Substitutions in a nanobody directed at a bacterial DUF559 domain-containing protein

A tryptophan on a helix is the most distinctive residue of this site on a bacterial DUF559 domain-containing protein. Its broad ring offers a packing surface, with an isoleucine and a lysine one helical turn away.

The target sequence, which may be one domain of the protein, is: MSRLASQFERLWALHRGPALTKEVTFYPGRRFRFDYAHQAINGFKAAIELDGGVFVGGRHSRGMGQVRDAEKGRLAAYSGWNVIHFTSKCLTLENIKQAVEWFWKKIKERA

The starting nanobody is: DVQLQASGGGSVQAGGSLRLSCVASQNVFSSNLVGWYRQVPGSQRERVALIILGDLYYAGSVEGRFTISRDNAKNSIYLQMNNLKPEDSAVYYCRADLGRVYWGQGTQVTVSS

Folding the sequences together gives this model.
């Protein structure tokens, strides 16, 4: 488990976020995966992406990586997924609290 | 490891009542999302009754007939099912969220006309 993933999981638990499933595939015939996802049986779908390596010239900074990330984003949107991204700079207590509150609000709206 | 055990199912004639119980091996029903789902063969599992952040939510088809309750001292949730109809026949599953989603093994409810 990466350091970013461990930090996210600790903060999510601290704020009593809803249960998440790890490494979720979401589009038939492709191998795209979300780091974490919540999928209510009643149709609400939301995912968390931890974007490590953004600041060090990793795959996200290269041309083919950007093309693949754009495709992943479009297919997620077309499939009804709400995707929330965290980088190391924005993985903070305040931002996690806001995300947790948003998740619970959406879960309750669809109950 | 968390284990949920559902019980109380059985066969009953339409108009009858049943009370389902779900007992957990740990204190998981104080969590923020707990409740009951049901499934008939060939269909997706559907929501029946949930407790979310202390508020009660029911599927429209069971509202007014079913009541969910929680007893934290007994690590249990319950589903009181009154005025049962043949369309309520299904396997009923309890659910609890504790860092991840846990499901009970199910209890069969069969309502004959």
């Amino acid at each position: 488990m990466s350091r970013l993933a461990s930090q996210f999981e600790r903060l999510w638990a601290l704020h009593r976020g809803p249960a998440l499933t790890k490494e979720v595939t979401f589009y038939p015939g492709r191998r795209f995966r979300f780091d974490y996802a919540h999928q209510a049986i009643n149709g609400f779908k939301a995912a968390i992406e931890l974007d490590g390596g953004v600041f060090v010239g990793g795959r996200h900074s290269r041309g083919m990586g950007q093309v693949r990330d754009a495709e992943k984003g479009r297919l997620a949107a077309y499939s009804g997924w709400n995707v929330i991204h965290f980088t190391s700079k924005c993985l903070t207590l305040e931002n996690i609290k806001q995300a947790v509150e948003w998740f619970w609000k959406k879960i309750k709206e669809r109950a | 490891d968390v284990q949920l055990q559902a019980s109380g199912g059985g066969s009953v004639q339409a108009g009858g009542s049943l009370r389902l119980s779900c007992v957990a091996s740990q204190n998981v029903f104080s969590s923020n999302l707990v409740g009951w789902y049901r499934q008939v063969p060939g269909s997706q599992r559907e929501r029946v009754a949930l407790i979310i952040l202390g508020d009660l939510y029911y599927a429209g088809s069971v509202e007014g007939r079913f009541t969910i309750s929680r007893d934290n001292a007994k690590n249990s949730i319950y589903l009181q099912m009154n005025n049962l109809k043949p369309e309520d026949s299904a396997v009923y599953y309890c659910r609890a969220d504790l860092g991840r989603v846990y499901w009970g093994q199910g209890t069969q409810v069969t309502v004959s006309s």

Numbering is sequential along each chain and follows no antibody scheme. Every structure and binding outcome here comes from computation, not from experiment.

In the starting model, the target's Trp104 is met by the binder's Asn32 and Leu33 in CDR1 and Ile52 and Leu53 in CDR2, with Ile52 also reaching target Lys108. Asp97 in CDR3 rests against target Ala19. From the binder's framework, Arg45 and Trp103 contact target Ile41, and Arg47 hydrogen-bonds to the backbone of target Ala111. All substitutions are in the binder, and each mutant is built on, and compared with, the best design so far.

(1) Here Asn32 to Tyr together with Leu53 to Val lowers predicted binding. Both original residues lie against target Trp104. One substitution trades a small amide for a bulky ring, and the other shortens a hydrophobic side chain, so either could spoil that fit. The mutant cannot be placed reliably on the target, and the starting design is kept.

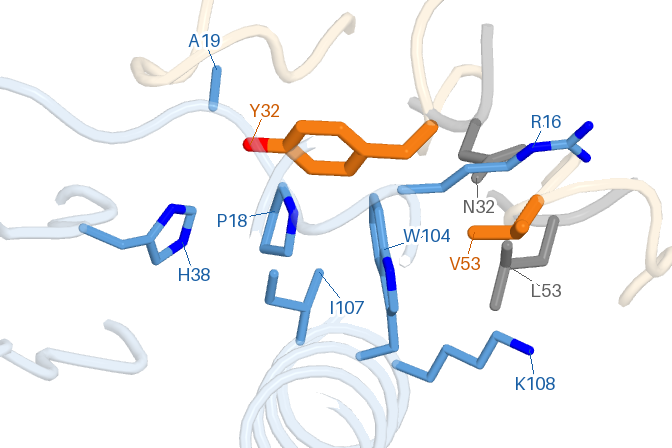
Asn32 to Tyr and Leu53 to Val, with old side chains in gray, new ones in orange, and target residues including Arg16, Trp104 and Lys108 in blue. Dashes in these pictures mark polar contacts in a single prediction; the description keeps to bonds found in a majority of the models.

(2) For the mutant with Asn32 to Asp and Asp97 to Leu, the prediction is that it binds the target worse. A negative charge arrives at a position beside target Trp104, while another leaves the position beside target Ala19. With no dependable model of the complex, the two effects cannot be separated. Neither substitution is retained.

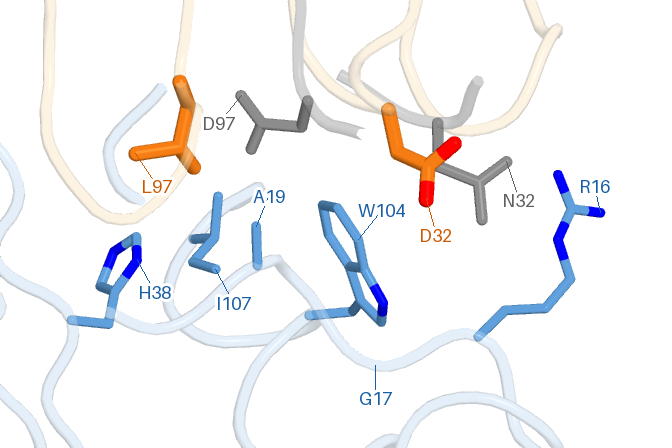
Asn32 to Asp and Asp97 to Leu, with target residues including Arg16, Ala19 and Trp104.

(3) Against the target, the Leu33 to Trp mutant is predicted to perform worse than the best design so far. Leucine fits against target Trp104, and a rigid indole may be too large for that space, although the mutant's placement is too uncertain to confirm this. Leu33 stays.

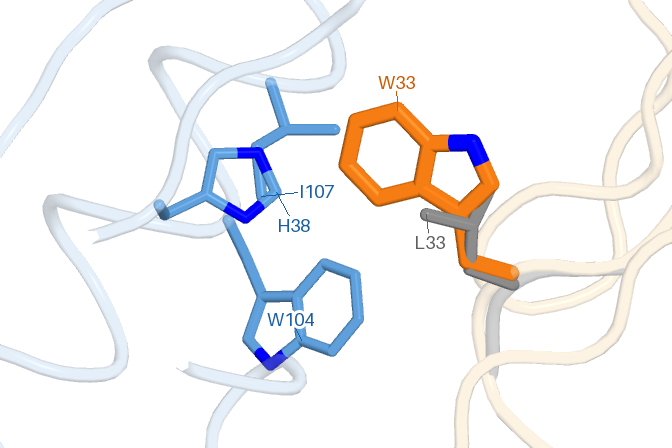
Leu33 to Trp, laid onto the earlier design's pose, with target His38, Trp104 and Ile107.

(4) In terms of predicted binding, Leu33 to Ile with Leu53 to Asn is neither a gain nor a loss. Both new residues keep contact with target Trp104. Ile33 also reaches target Ile107, and binder Ile52 picks up target Ala111. The site appears to tolerate a leucine isomer paired with a polar amide, but the added contacts bring no benefit, and the starting design stands.

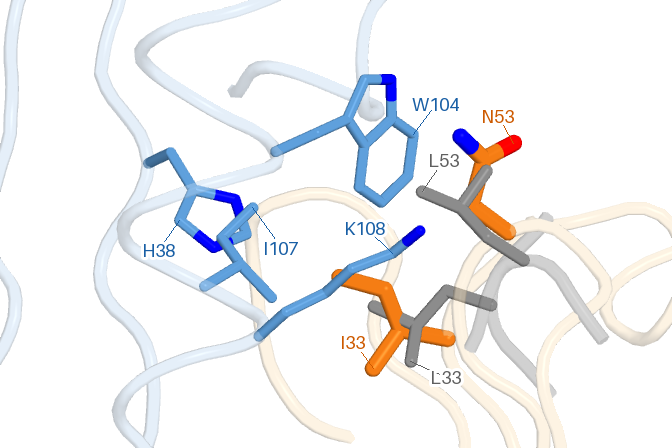
Leu33 to Ile and Leu53 to Asn, with target His38, Trp104, Ile107 and Lys108.

(5) The substitutions Tyr57 to Phe and Gly99 to Phe boost predicted affinity for the target. In CDR2, Tyr57 only grazes target Lys108, whereas Phe57 settles against both Lys108 and Ala111. Losing the hydroxyl may help the ring meet the lysine's hydrocarbon stem and the alanine's methyl group. In CDR3, Phe99 merely brushes target Ala19 and Leu20, as the glycine does. The binder also shifts on the target, so neither substitution can be credited alone. Both are carried forward.

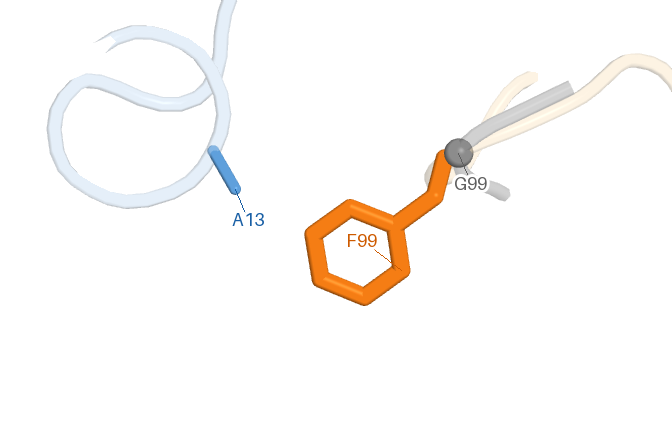
Gly99 to Phe, with target Ala13.

(6) Asp97 to Ser with Phe99 to Leu seems to diminish predicted affinity sharply. Both CDR3 side chains become smaller: Asp97, which rests on target Ala19, loses its carboxylate, and Phe99, in light contact with target Ala19 and Leu20, loses its ring. No reliable arrangement emerges to show which matters more, and both substitutions are dropped.

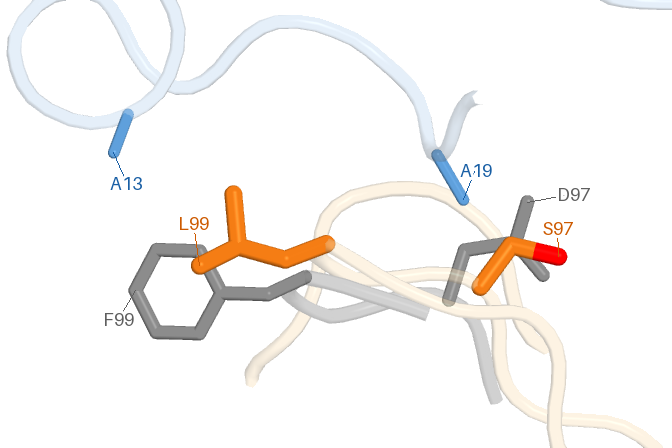
Phe99 to Leu and Asp97 to Ser, with target Ala13 and Ala19.

(7) Here Asn32 to Leu with Leu98 to Pro greatly lowers predicted binding. Leucine removes the hydrogen-bonding amide beside target Trp104. Leu98 only skims target Gly17 and Ala19, but proline restricts the backbone and could distort CDR3. Both explanations are tentative because the mutant has no well-defined position on the target. Mutant 5 remains the best design so far.

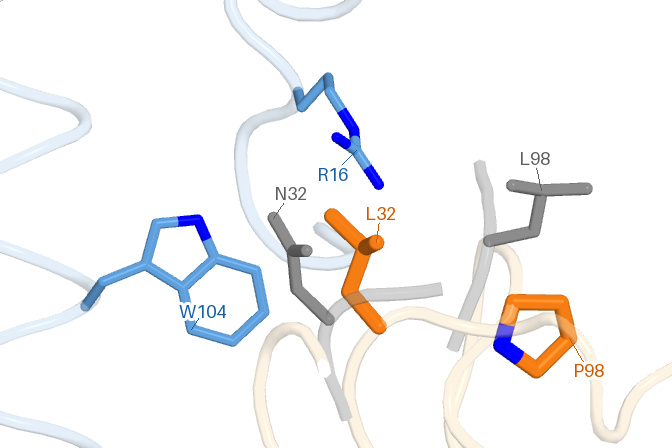
Asn32 to Leu and Leu98 to Pro, with target Arg16 and Trp104.

(8) For the Leu53 to Gln mutant, the prediction is that it binds the target better. Glutamine preserves this CDR2 position's contact with target Trp104 and adds both packing and a hydrogen bond with target Lys108. Its methylene groups and polar tip probably suit a surface where an aromatic ring adjoins a charged amine. Gln53 is carried forward.

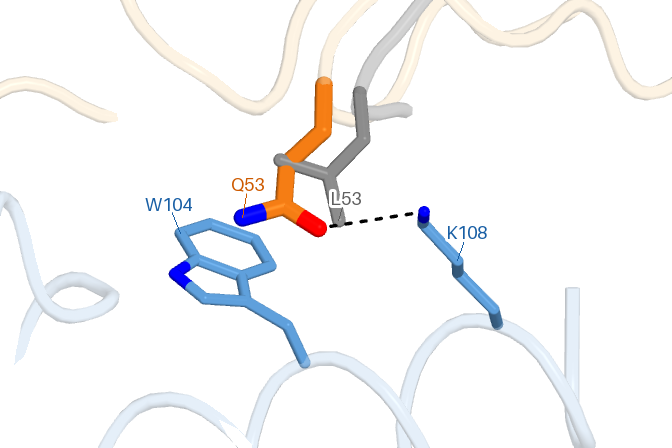
Leu53 to Gln, with target Trp104 and Lys108.

(9) Against the target, the Leu33 to Arg mutant is predicted to perform worse than the best design so far. Arginine stays on target Trp104, extends to Ile107 and hydrogen-bonds to His38, while binder Trp103 loses contact with target Ile41. That loss, or the cost of partly burying a charge, may outweigh the new interactions in this background. Mutant 8 is kept.

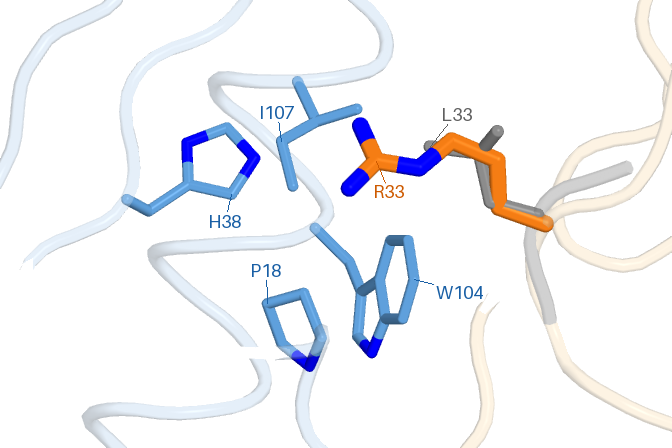
Leu33 to Arg, with target Pro18, His38, Trp104 and Ile107.

(10) In terms of predicted binding, Leu33 to Tyr with Phe57 to Asn is a large step backward. Tyr33 contacts target Trp104 and Ile107, while Asn57 keeps target Ala111 but gives up Lys108. The binder moves, and its Ser30 and Asn32 lose their hydrogen bonds with target Arg16. Adding a ring in CDR1, removing one from CDR2, or both may cause the displacement. Neither substitution is kept.

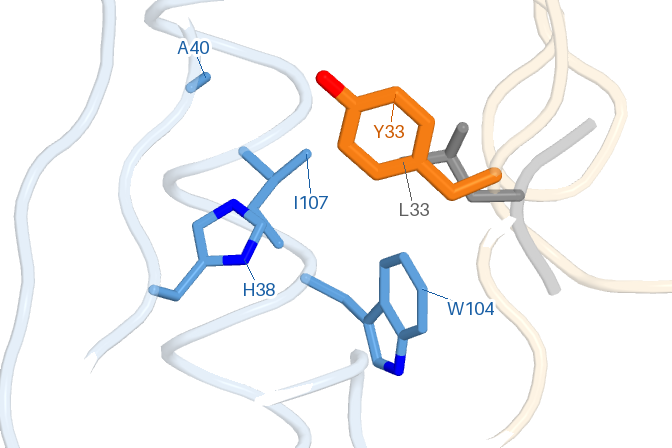
Leu33 to Tyr, with target His38, Ala40, Trp104 and Ile107.

(11) The Leu98 to Gly substitution leaves predicted affinity about the same. Leucine makes no consistent contact with the target in this background, and glycine only brushes target Ala19, so this CDR3 side chain appears dispensable. Mutant 8 remains the best design so far.

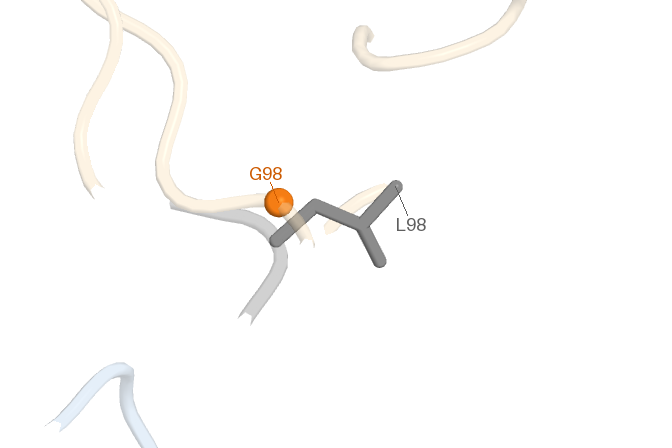
Leu98 to Gly, with no target residue close enough to be drawn.

(12) Phe99 to Leu with Arg100 to Val seems to leave predicted affinity intact. Both positions stay in glancing contact with the target loop around Ala19, with Leu99 newly skimming target Ala13 and Val100 target Leu20. Binder Trp103 parts from target Ile41. Tolerance of Leu99 here suggests that Asp97 to Ser is the more damaging change in mutant 6. The pair is not adopted.

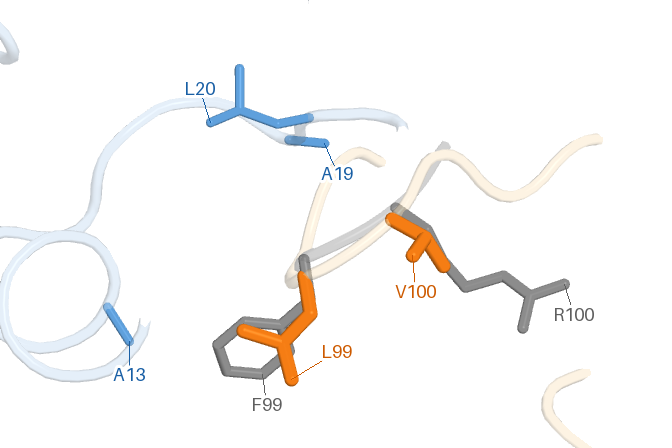
Phe99 to Leu and Arg100 to Val, with target Ala13, Ala19 and Leu20.

(13) Here Leu33 to Arg, Arg100 to Leu and Val101 to Glu together raise predicted binding. As in mutant 9, Arg33 hydrogen-bonds to target His38 and lies along Trp104 and Ile107, and binder Trp103 leaves target Ile41. Leu100 and Glu101, like the residues they replace, hardly touch the target. Elsewhere, however, binder Asp97 gains a hydrogen bond to the backbone of target Ala19, binder Phe99 reaches target Phe8, and binder Asn32 settles against target Arg16. Since Arg33 alone is unfavorable, the CDR3 substitutions appear to matter, perhaps by reseating the loop or offsetting the added positive charge. All three are carried forward.

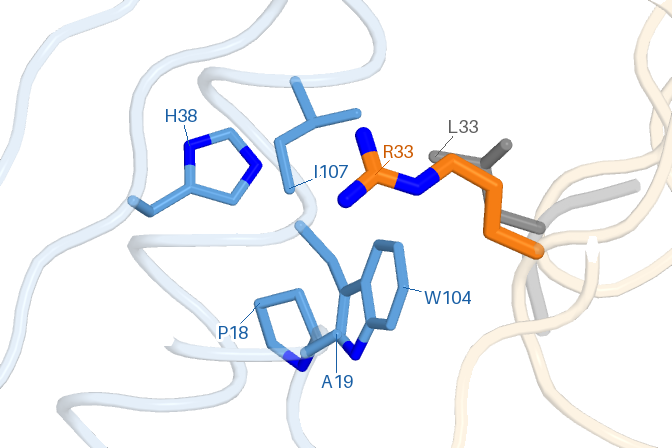
Leu33 to Arg, with target Pro18, Ala19, His38, Trp104 and Ile107.

(14) For the mutant with Gln53 to Tyr, Asp97 to Ser and Phe99 to Trp, the prediction is that it binds the target far worse. Each replaced residue is well engaged. Gln53 hydrogen-bonds to target Lys108, and Asp97 to the backbone of target Ala19. Phe99 now sits among target Phe8, Glu9, Trp12, Leu20 and Tyr36, sharing a backbone hydrogen bond with Leu20. Larger rings and the missing carboxylate could each be disruptive, but the mutant yields no trustworthy model. Mutant 13 is kept.

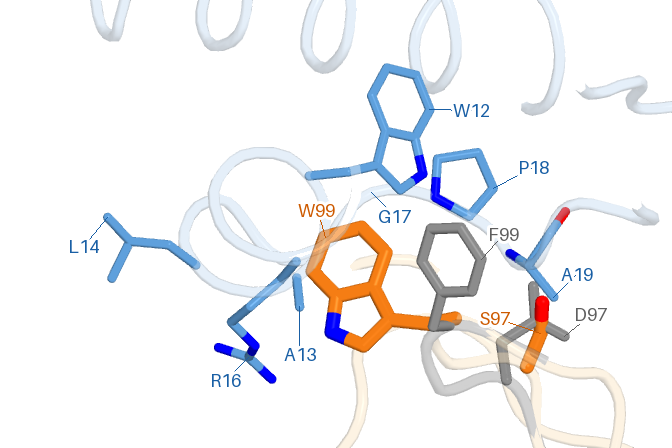
Phe99 to Trp and Asp97 to Ser, laid onto the earlier design's pose, with target residues including Trp12, Arg16 and Ala19.

(15) Against the target, the mutant with Phe29 to Leu and Ser31 to Gly is predicted to perform worse than the best design so far. Before and after, position 29 has no stable target contact and position 31 only grazes target Arg16. The losses lie elsewhere: binder Asn32 no longer packs against target Arg16, nor binder Phe99 against target Phe8 and Leu20. A more flexible CDR1 is one possible cause. The pair is set aside.

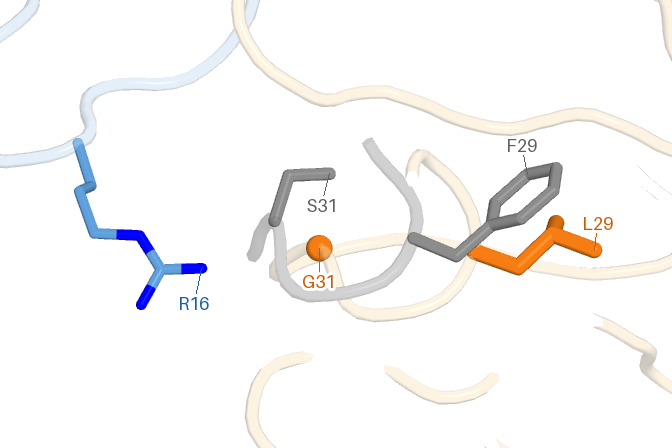
Ser31 to Gly and Phe29 to Leu, with target Arg16.

(16) In terms of predicted binding, Phe29 to Leu with Leu98 to Gly is an improvement over the best design so far. Position 29 still makes no consistent contact, and position 98 still only skims target Gly17, Pro18 and Ala19. Binder Phe99 gains target Lys22, while framework residues Tyr37 and Arg45 lose target Ile41, and Arg47 loses target Ala111. These contacts do not clearly explain the gain, although glycine may let CDR3 settle differently. Both substitutions are carried forward.

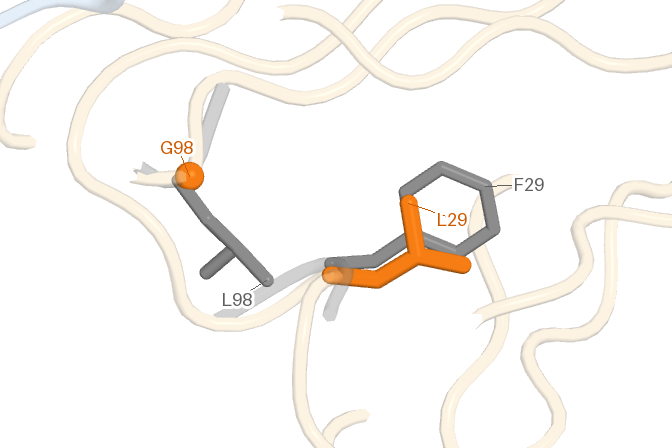
Leu98 to Gly and Phe29 to Leu, with no target residue close enough to be drawn.

(17) The Asp97 to Gly substitution severely compromises predicted affinity for the target. Aspartate rests on target Ala19 and hydrogen-bonds to its backbone, whereas glycine holds no lasting contact. Binder Arg33 also loses its bond to target His38, and binder Phe99 loses target Phe8 and Glu9. A new backbone hydrogen bond from binder Gly98 to target Ala19 and renewed contact between binder Arg47 and target Ala111 do not compensate. This single substitution suggests that Asp97 helps position the wider interface, and the aspartate is retained.

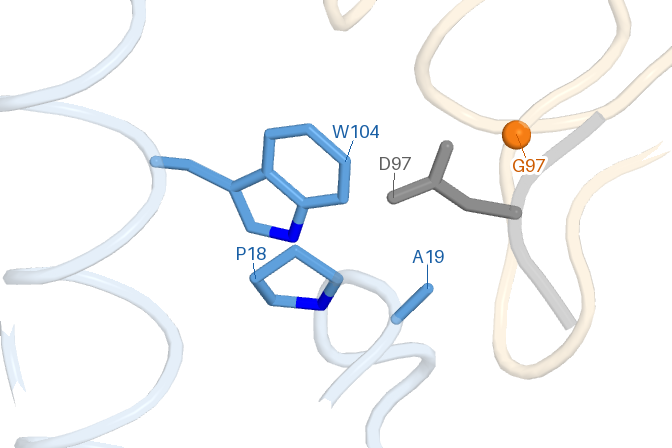
Asp97 to Gly, with target Pro18, Ala19 and Trp104.

The best design overall is mutant 16, which is predicted to bind far better than the starting nanobody and has a confidently modelled interface. It carries Phe29 to Leu, Leu33 to Arg, Leu53 to Gln, Tyr57 to Phe, Leu98 to Gly, Gly99 to Phe, Arg100 to Leu and Val101 to Glu.

Its sequence is: DVQLQASGGGSVQAGGSLRLSCVASQNVLSSNRVGWYRQVPGSQRERVALIIQGDLFYAGSVEGRFTISRDNAKNSIYLQMNNLKPEDSAVYYCRADGFLEYWGQGTQVTVSS

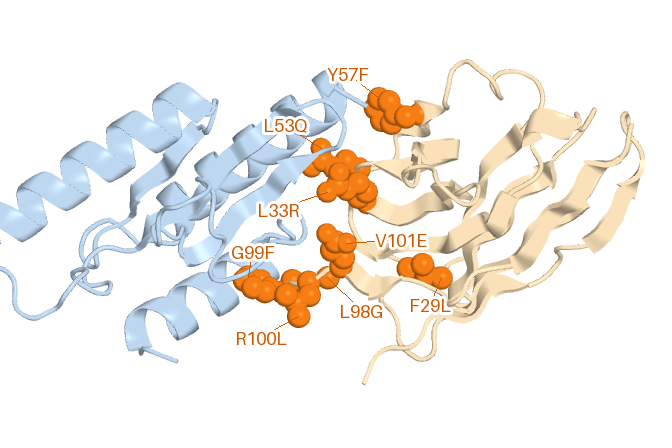
The whole final complex, with the target in pale blue, the binder in pale orange, and side chains that differ from the start as orange spheres.

The predictions favor a binder that covers target Trp104 and meets the polar groups around it. In CDR2, this means hydrophobic Ile52 on target Trp104 and Lys108, an amide at position 53 that also hydrogen-bonds to that lysine, Asp55 in a salt bridge with it, and a phenyl ring at position 57 against target Lys108 and Ala111. In CDR1, the Ser30 backbone and the small polar Asn32 hydrogen-bond with target Arg16. Arginine at binder position 33 reaches target His38, but is favored only alongside the Leu100 and Glu101 substitutions. In CDR3, the predictions favor aspartate at position 97 against the backbone of target Ala19, and phenylalanine at position 99 among target Phe8, Trp12, Leu20 and Tyr36.

They argue most clearly against removing binder Asp97. Large aromatic residues at binder position 33 also fare poorly, as does every replacement of Asn32, although none of the latter is tested alone. Extra contacts do not by themselves improve predicted binding, and residues at the edge of the interface are best judged in combination with the rest of the design.